Designing an antibody Fv against a Thermogemmatispora peroxiredoxin

The starting design is an antibody Fv that sits across several strands and a neighbouring helix of its target, a peroxiredoxin from Thermogemmatispora. All structures and outcomes here are computed predictions, not measurements, and real binding may differ.

Target sequence: MTLTVAARLRLQENMTFLAETASGKLLPLTAAAEQGGAEEKLRPMELLPLALGACTGITVLSILRKKRLQITSYEVVVHSERAEHHPRVFTAFHVEHRIAGVALGQEVIERAIELSETKYCPVSAMLRAAAPITHSVTLLTPGEP

Starting design: VH: QVQLQESGPGLVKPSETLSLTCTVSGFSGSSIMVHWVRQAPGKGLEWLGVIFSPDHPYYNTPFTSRLTISVDTSKNQFSLKLSSVTAADTAVYYCARLPGEDKDHWGQGTLVTVSS VL: EIVLTQSPDFQSVTPKEKVTITCRASQSVSRGLHWYQQKPDQSPKLLIKHSAKLLSGIPSRFSGSGSGTDFTLTINSLEAEDAATYYCQQTFFFPLTFGQGTKLEIK

Predicted structure:
Amino acid sequence: MTLTVAARLRLQENMTFLAETASGKLLPLTAAAEQGGAEEKLRPMELLPLALGACTGITVLSILRKKRLQITSYEVVVHSERAEHHPRVFTAFHVEHRIAGVALGQEVIERAIELSETKYCPVSAMLRAAAPITHSVTLLTPGEP
Amino acid sequence: QVQLQESGPGLVKPSETLSLTCTVSGFSGSSIMVHWVRQAPGKGLEWLGVIFSPDHPYYNTPFTSRLTISVDTSKNQFSLKLSSVTAADTAVYYCARLPGEDKDHWGQGTLVTVSS
Amino acid sequence: EIVLTQSPDFQSVTPKEKVTITCRASQSVSRGLHWYQQKPDQSPKLLIKHSAKLLSGIPSRFSGSGSGTDFTLTINSLEAEDAATYYCQQTFFFPLTFGQGTKLEIK
Repeated sequence: MTLTVAARLRLQENMTFLAETASGKLLPLTAAAEQGGAEEKLRPMELLPLALGACTGITVLSILRKKRLQITSYEVVVHSERAEHHPRVFTAFHVEHRIAGVALGQEVIERAIELSETKYCPVSAMLRAAAPITHSVTLLTPGEP
Repeated sequence: QVQLQESGPGLVKPSETLSLTCTVSGFSGSSIMVHWVRQAPGKGLEWLGVIFSPDHPYYNTPFTSRLTISVDTSKNQFSLKLSSVTAADTAVYYCARLPGEDKDHWGQGTLVTVSS
Repeated sequence: EIVLTQSPDFQSVTPKEKVTITCRASQSVSRGLHWYQQKPDQSPKLLIKHSAKLLSGIPSRFSGSGSGTDFTLTINSLEAEDAATYYCQQTFFFPLTFGQGTKLEIK
């Protein structure tokens, strides 16, 4: 079932909302435990690093695969800095790309990241208006720790 | 307001380990990325690395074998250790947030001289 | 690693004149390029972030422009207190890198 709105959130118990996306996907979102939230559920601010990492990762992977590169593993790690005082916004993001592939080179990965940042990733474009985003690439070999 | 201050010995002998501390006030160390930058006398700025969280540093390539950056969140203290120093490591060392918010946050810098 | 090359390395300038400093990146850094001023025995001071955003408290005679690989810092009417060394810095990719610096002196 597809909603005509961007999202719908309905209060459940305490400080927990059940969120539904326009495409009908369900996700509970809650407050911090000290404000009556459920510790095992996601907080709204966790969604921003996840969205950045996912959009960036999917976009970079798509670009690399269009170049017929074989990717054998790919992990995106998002680090962030937050302001100390309310509203405690994110003040910086760093996106670490840990990636391995067949005959995969550093330069082609960096180009894919640059294209993601300048053309294709809407989440990065939106967040970059609010906080700086930096990137690093760790080119792995299969089975390397 | 966030403030950063470097401290440590001003003189280090060749082949020994340079050790510096950056104390951060007005902020929790667990939610701030602290960078280290150095500047040799009369030279430009050189980025050494950053720490994202305990046990998650990133080092500039020339320093990966000699540099350790760490944080003690209980003390709001960030540490830099550079092993096997030579005269080429003589510099003013800064801790900083990069790029800063509307105002940059650099420490005052501390000169470390490597000399016999 | 992204190399930033500034031009000129040094310039002696008459007060009230316009000064232009350039920074060229070895690969695109999008708008992740920043400008610092450093006076003797002081920490670097951020003037402009993200290519063109002037920080609060910085005189309006300073401006920046550019994207990708070519960037410019302009001082439209040089004042005596602007004598300093100027650095560009990129934050698009690690390792973070600085330009070699441009020293401005007053005639």

Residues are numbered sequentially along each chain, not by an antibody scheme. VH mainly covers the target stretch from His79 to Glu84, where VH Ser31 forms a backbone hydrogen bond with target Arg82. VL reaches the helix bearing target Glu110, Glu114 and Glu117, and its CDR-L3 pairs backbone to backbone with target His135.

1. What happens when VL p.Phe94Gln puts a polar amide in place of a ring in CDR-L3? Predicted binding is reduced, and the starting design remains the current lead. The phenylalanine rests against target His94, Thr134 and Ser136. Glutamine keeps the backbone hydrogen bond to target His135 but packs only against target His94. The thinner coverage of these strands probably explains the loss, which a new backbone hydrogen bond from VH Met33 to target Glu81 does not offset.

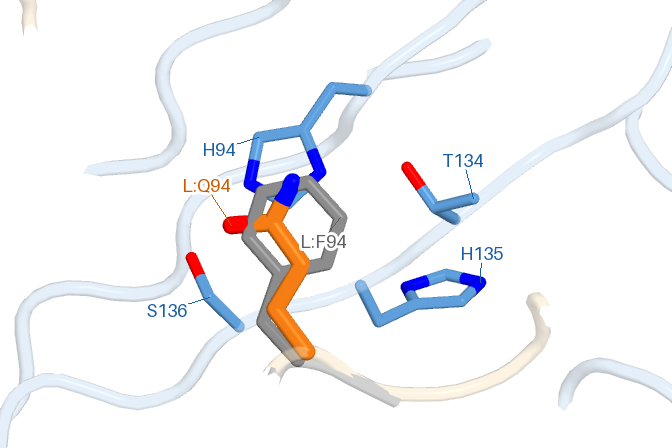
VL p.Phe94Gln is shown with the old side chain in gray, the new one in orange, and target His94, Thr134, His135 and Ser136 in blue. In every panel, a dashed line is a polar contact in that particular model; some don't hold up in repeat predictions, and the text doesn't count them.

2. How does the same exchange fare in CDR-H1, as VH p.Phe27Gln? Predicted binding is essentially unchanged, and the mutation is not kept. The ring lies against target Ala83 and Glu84. Glutamine gives up the first contact, holds the second and adds a hydrogen bond to the backbone of target Arg82. A polar bond seems a fair trade for a little packing here.

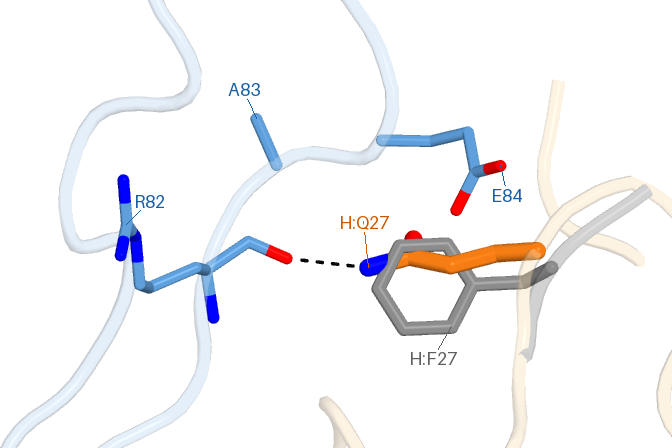
VH p.Phe27Gln appears beside target Arg82, Ala83 and Glu84.

3. Does one added hydroxyl matter, in VL p.Phe93Tyr? It brings a large predicted loss, and the variant is dropped. This CDR-L3 phenylalanine nestles between Glu110 and Ile113 of the target helix and His135 of a target strand. With tyrosine, the Fv cannot be placed reliably, so there are no new contacts to read. One plausible reason is that the site fits a plain nonpolar ring closely and has no room or partner for a hydroxyl.

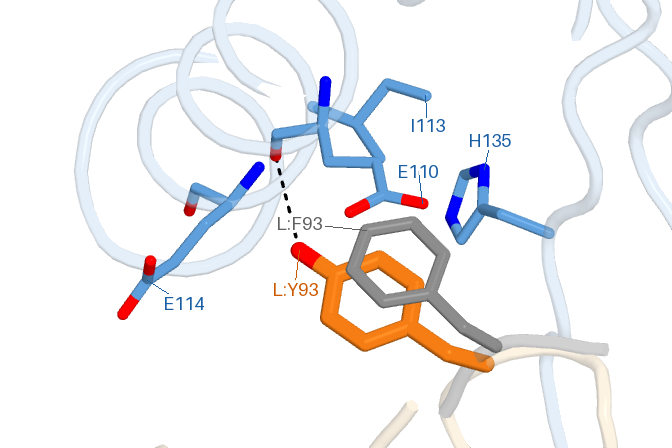
VL p.Phe93Tyr is drawn with target Glu110, Ile113, Glu114 and His135.

4. What comes of adding a large side chain to CDR-H1 with VH p.Gly26Tyr? The prediction hardly moves, so glycine stays. Both residues only graze target Glu84, and neighbouring VH Phe27 loses its packing against that glutamate. The extra bulk apparently finds no surface to settle on.

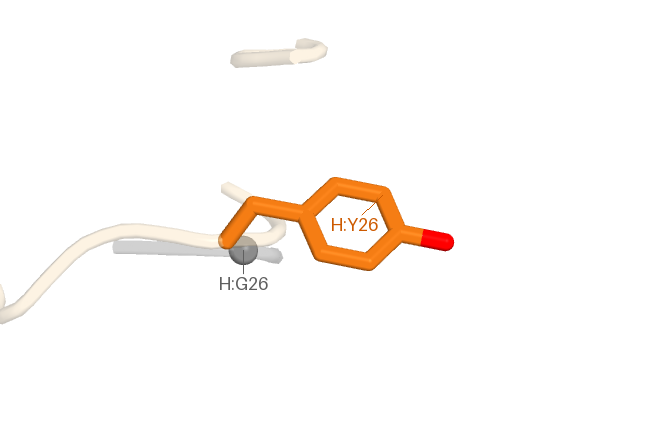
VH p.Gly26Tyr is shown with no target residue near enough to draw.

5. What if CDR-L3 takes a branched aliphatic side chain, through VL p.Phe94Leu? Predicted binding is about the same, and the current lead stands. Leucine loses the ring's contact with target Thr134 but retains target His94 and Ser136, along with the backbone bond to target His135. Elsewhere, VH Met33 gains a backbone hydrogen bond to target Glu81 and a contact with target Phe93. Set beside the glutamine variant, this suggests that VL position 94 needs nonpolar bulk but can do without a ring.

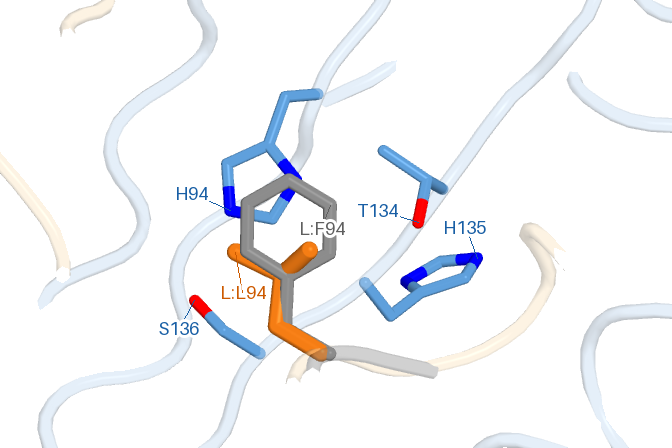
VL p.Phe94Leu sits among target His94, Thr134, His135 and Ser136.

6. How is a smaller, more polar ring received, in VL p.Phe93His? Predicted binding is sharply reduced, and phenylalanine is retained. The variant has no dependable pose to compare with the original packing against target Glu110, Ile113 and His135. Histidine and tyrosine both bring polar atoms into this site, so aromatic character alone appears insufficient.

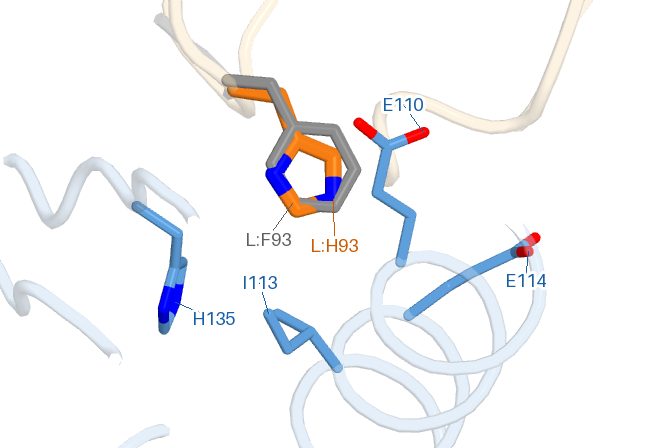
VL p.Phe93His is pictured with target Glu110, Ile113, Glu114 and His135.

7. What follows when VH p.Met33Phe swaps a flexible CDR-H1 side chain for a rigid ring? The result is a predicted gain, and this variant becomes the current lead. Methionine lies along target His79, Ser80 and Glu81. Phenylalanine keeps all three, extends to target Ala92 and Phe93 on another strand, and has a backbone hydrogen bond to target Glu81. That bond also appears in variants that bring no gain, so the broader packing is the likelier cause.

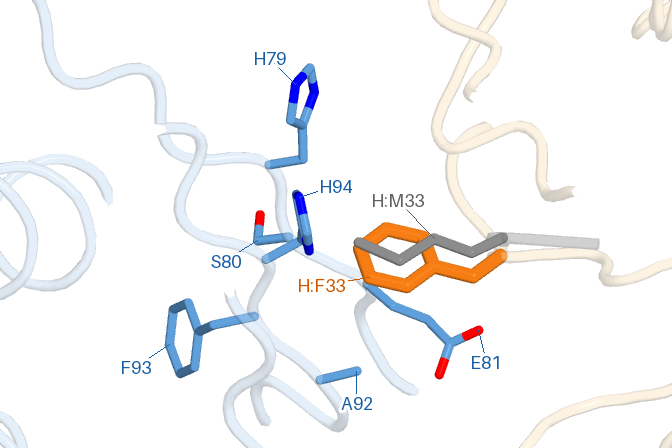
VH p.Met33Phe faces target His79, Ser80, Glu81, Ala92, Phe93 and His94.

8. What does a positive charge do in CDR-L1, introduced by VL p.Gly32Lys? Predicted binding is improved, and the lysine joins VH Phe33 in the current lead. Glycine makes no consistent contact with the target. Lysine forms a salt bridge with target Glu117 and a hydrogen bond to the backbone of target Ile133, while VL Phe92 gains packing against target His135. A long side chain ending in an amine seems well suited to linking the acidic helix and the nearby strand.

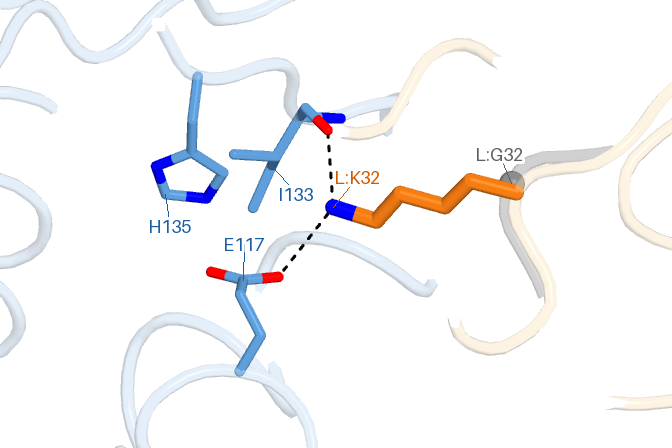
VL p.Gly32Lys is shown with target Glu117, Ile133 and His135.

9. How do VH p.Gly26Glu, VL p.Thr91Ser and VL p.Phe94Leu behave together? They give a predicted gain, and all three pass into the current lead. VH Glu26 comes close to the like charge of target Glu84, where glycine has no lasting contact. VL Ser91, like the threonine, only brushes target Ile133 and Thr134. VL Leu94 again gives up target Thr134 and keeps the other contacts. None of this explains the gain, and no single mutation can be credited, since the only one tried alone, the leucine, is neutral in the starting design.

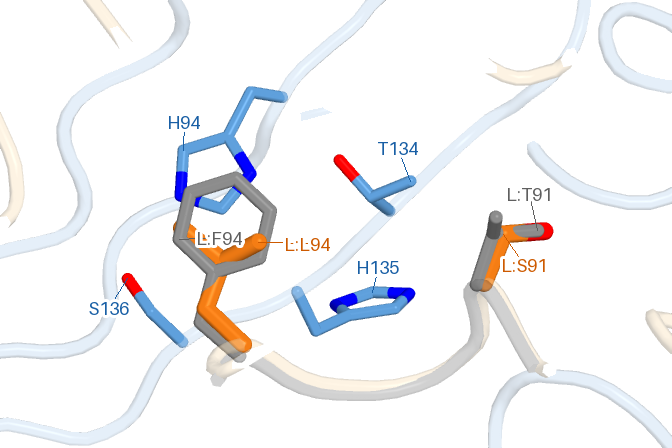
VL p.Phe94Leu and VL p.Thr91Ser appear with target His94, Thr134, His135 and Ser136.

10. What is the effect of an amide in CDR-H2, from VH p.Phe52Gln? A large predicted loss follows, and the mutation is discarded. The ring leans on target His79 and His94, whereas glutamine offers a hydrogen bond to the backbone of target Ser80. VH Phe33 also loses touch with target Phe93, and VH Glu101 ends up near the negative charge of target Glu81. Removing the ring probably costs its own packing and unsettles the surrounding interface.

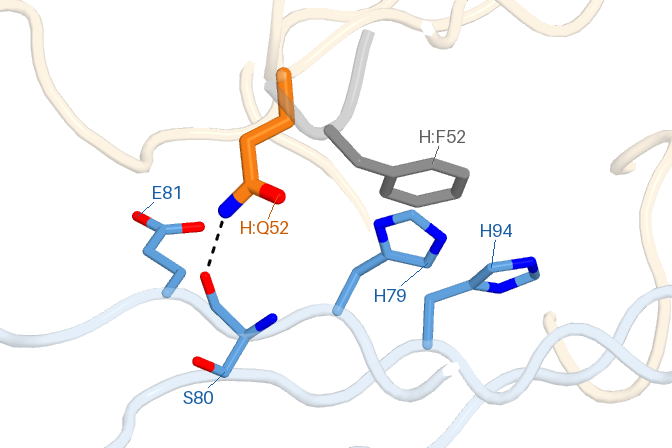
VH p.Phe52Gln is drawn beside target His79, Ser80, Glu81 and His94.

11. How does CDR-H1 respond to the hydroxyl of VH p.Phe33Tyr? Predicted binding is reduced, so the current lead keeps phenylalanine. By now that ring touches target His94 as well as His79, Ser80, Glu81, Ala92 and Phe93. Tyrosine adds hydrogen bonds to the backbone of target His79, Ser80 and His94 but no longer packs against target Ala92 and Phe93. The new bonds may not repay the lost packing and the cost of stripping water from the hydroxyl.

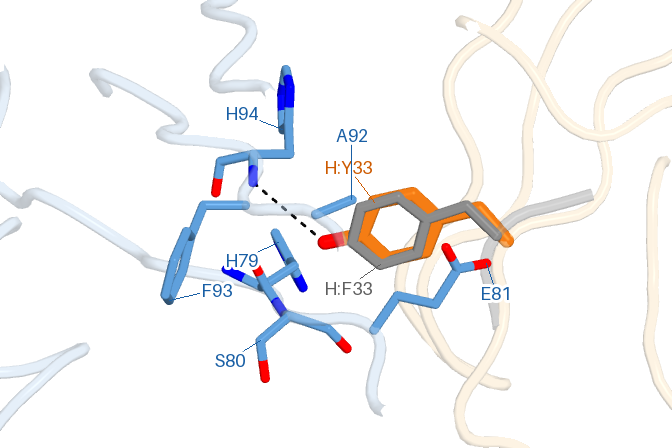
VH p.Phe33Tyr is seen against target His79, Ser80, Glu81, Ala92, Phe93 and His94.

12. What about a small polar residue in CDR-L3, with VL p.Phe93Ser? The predicted loss is large, and the variant is set aside. No trustworthy pose emerges once the ring against target Glu110, Ile113 and His135 is gone. Serine is too small to crowd the site, which points to missing nonpolar packing as the problem.

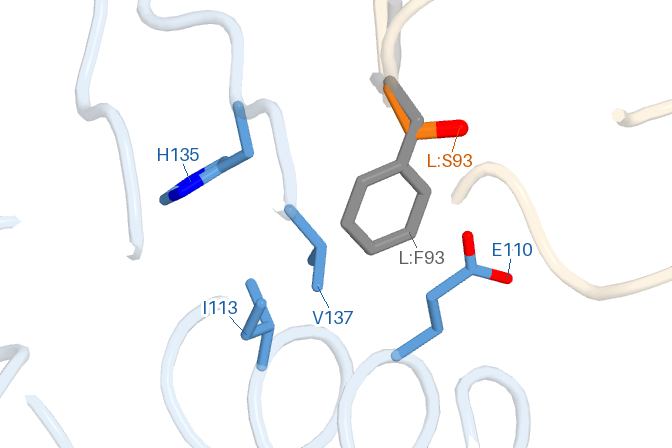
VL p.Phe93Ser is overlaid on the earlier design's pose, with target Glu110, Ile113, His135 and Val137.

13. Does it matter which basic residue CDR-H3 carries, as in VH p.Arg97Lys? Predicted binding stays roughly level, and arginine remains. Both side chains form a salt bridge with target Glu81, so the charge seems to count for more than the shape of the group bearing it.

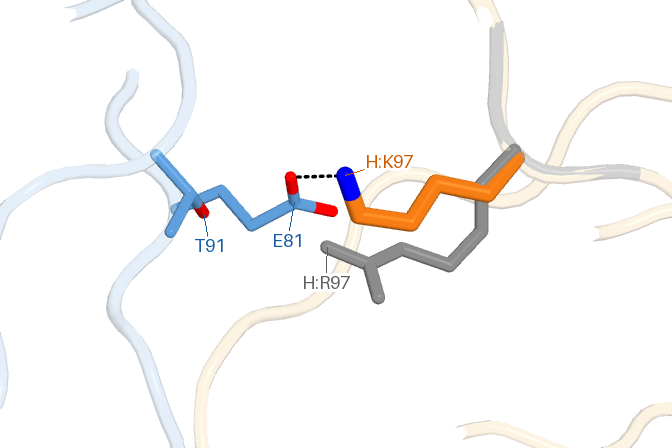
VH p.Arg97Lys is shown near target Glu81 and Thr91.

14. What results from combining VL p.Ser30Thr, VL p.Ser91Gly and VL p.Phe93Asn? Predicted binding is greatly reduced, and none is carried forward. In the current lead, VL Ser30 in CDR-L1 just skims target Thr118, VL Ser91 in CDR-L3 skims target Ile133 and Thr134, and VL Phe93 packs between helix and strand. The variant's placement is too uncertain to yield contacts. The other results at VL position 93 make asparagine the main suspect, although this variant cannot separate the three mutations.

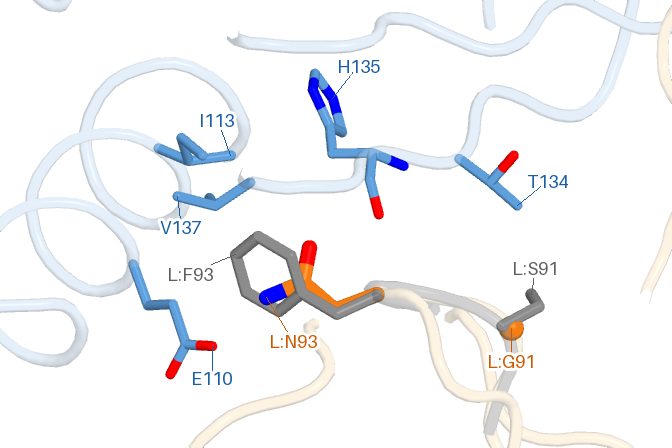
VL p.Phe93Asn and VL p.Ser91Gly are drawn with target Glu110, Ile113, Thr134, His135 and Val137.

15. How does a short side chain serve in CDR-H2, with VH p.Phe52Ser? It gives a predicted loss, leaving the current lead in place. Serine makes a hydrogen bond to target His79 but lacks the ring's packing against target His79 and His94. The loss is milder than with glutamine, yet both variants suggest that a hydrogen bond is a poor substitute for a ring against these histidines.

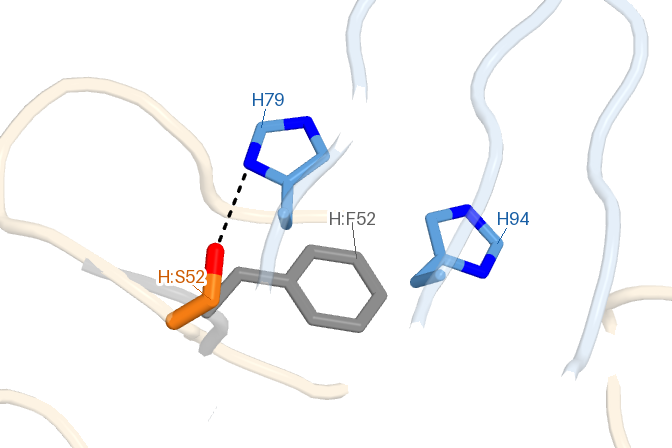
VH p.Phe52Ser appears with target His79 and His94.

The best design overall is variant 9, which carries VH p.Gly26Glu, VH p.Met33Phe, VL p.Gly32Lys, VL p.Thr91Ser and VL p.Phe94Leu. Its predicted binding is greatly improved over the start, and its interface is modelled with confidence.

Final design: VH: QVQLQESGPGLVKPSETLSLTCTVSEFSGSSIFVHWVRQAPGKGLEWLGVIFSPDHPYYNTPFTSRLTISVDTSKNQFSLKLSSVTAADTAVYYCARLPGEDKDHWGQGTLVTVSS VL: EIVLTQSPDFQSVTPKEKVTITCRASQSVSRKLHWYQQKPDQSPKLLIKHSAKLLSGIPSRFSGSGSGTDFTLTINSLEAEDAATYYCQQSFFLPLTFGQGTKLEIK

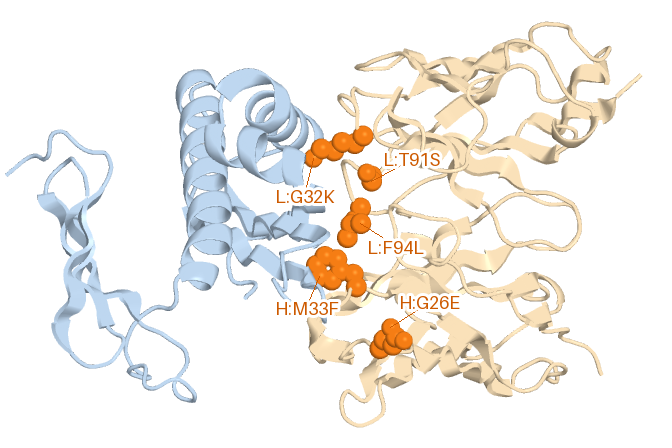
The whole final complex has the target in pale blue, the binder in pale orange, and the side chains that differ from the start as orange spheres.

Against this target, the predictions favor three phenylalanines: VL Phe93 between target Glu110, Ile113 and His135, VH Phe52 against target His79 and His94, and VH Phe33 spanning the strands around target Ser80 and Ala92. They also favor positive charges facing the target's glutamates, with lysine at VL position 32 for Glu117 and either arginine or lysine at VH position 97 for Glu81. VL position 94 does best with a nonpolar side chain, leucine or phenylalanine, and the backbone pairing with target Arg82 and His135 is present in both the starting and final designs. VH positions 26 and 27 look more tolerant. What the predictions disfavor is polarity at the main packing positions, even a single added hydroxyl, and even when it brings new hydrogen bonds.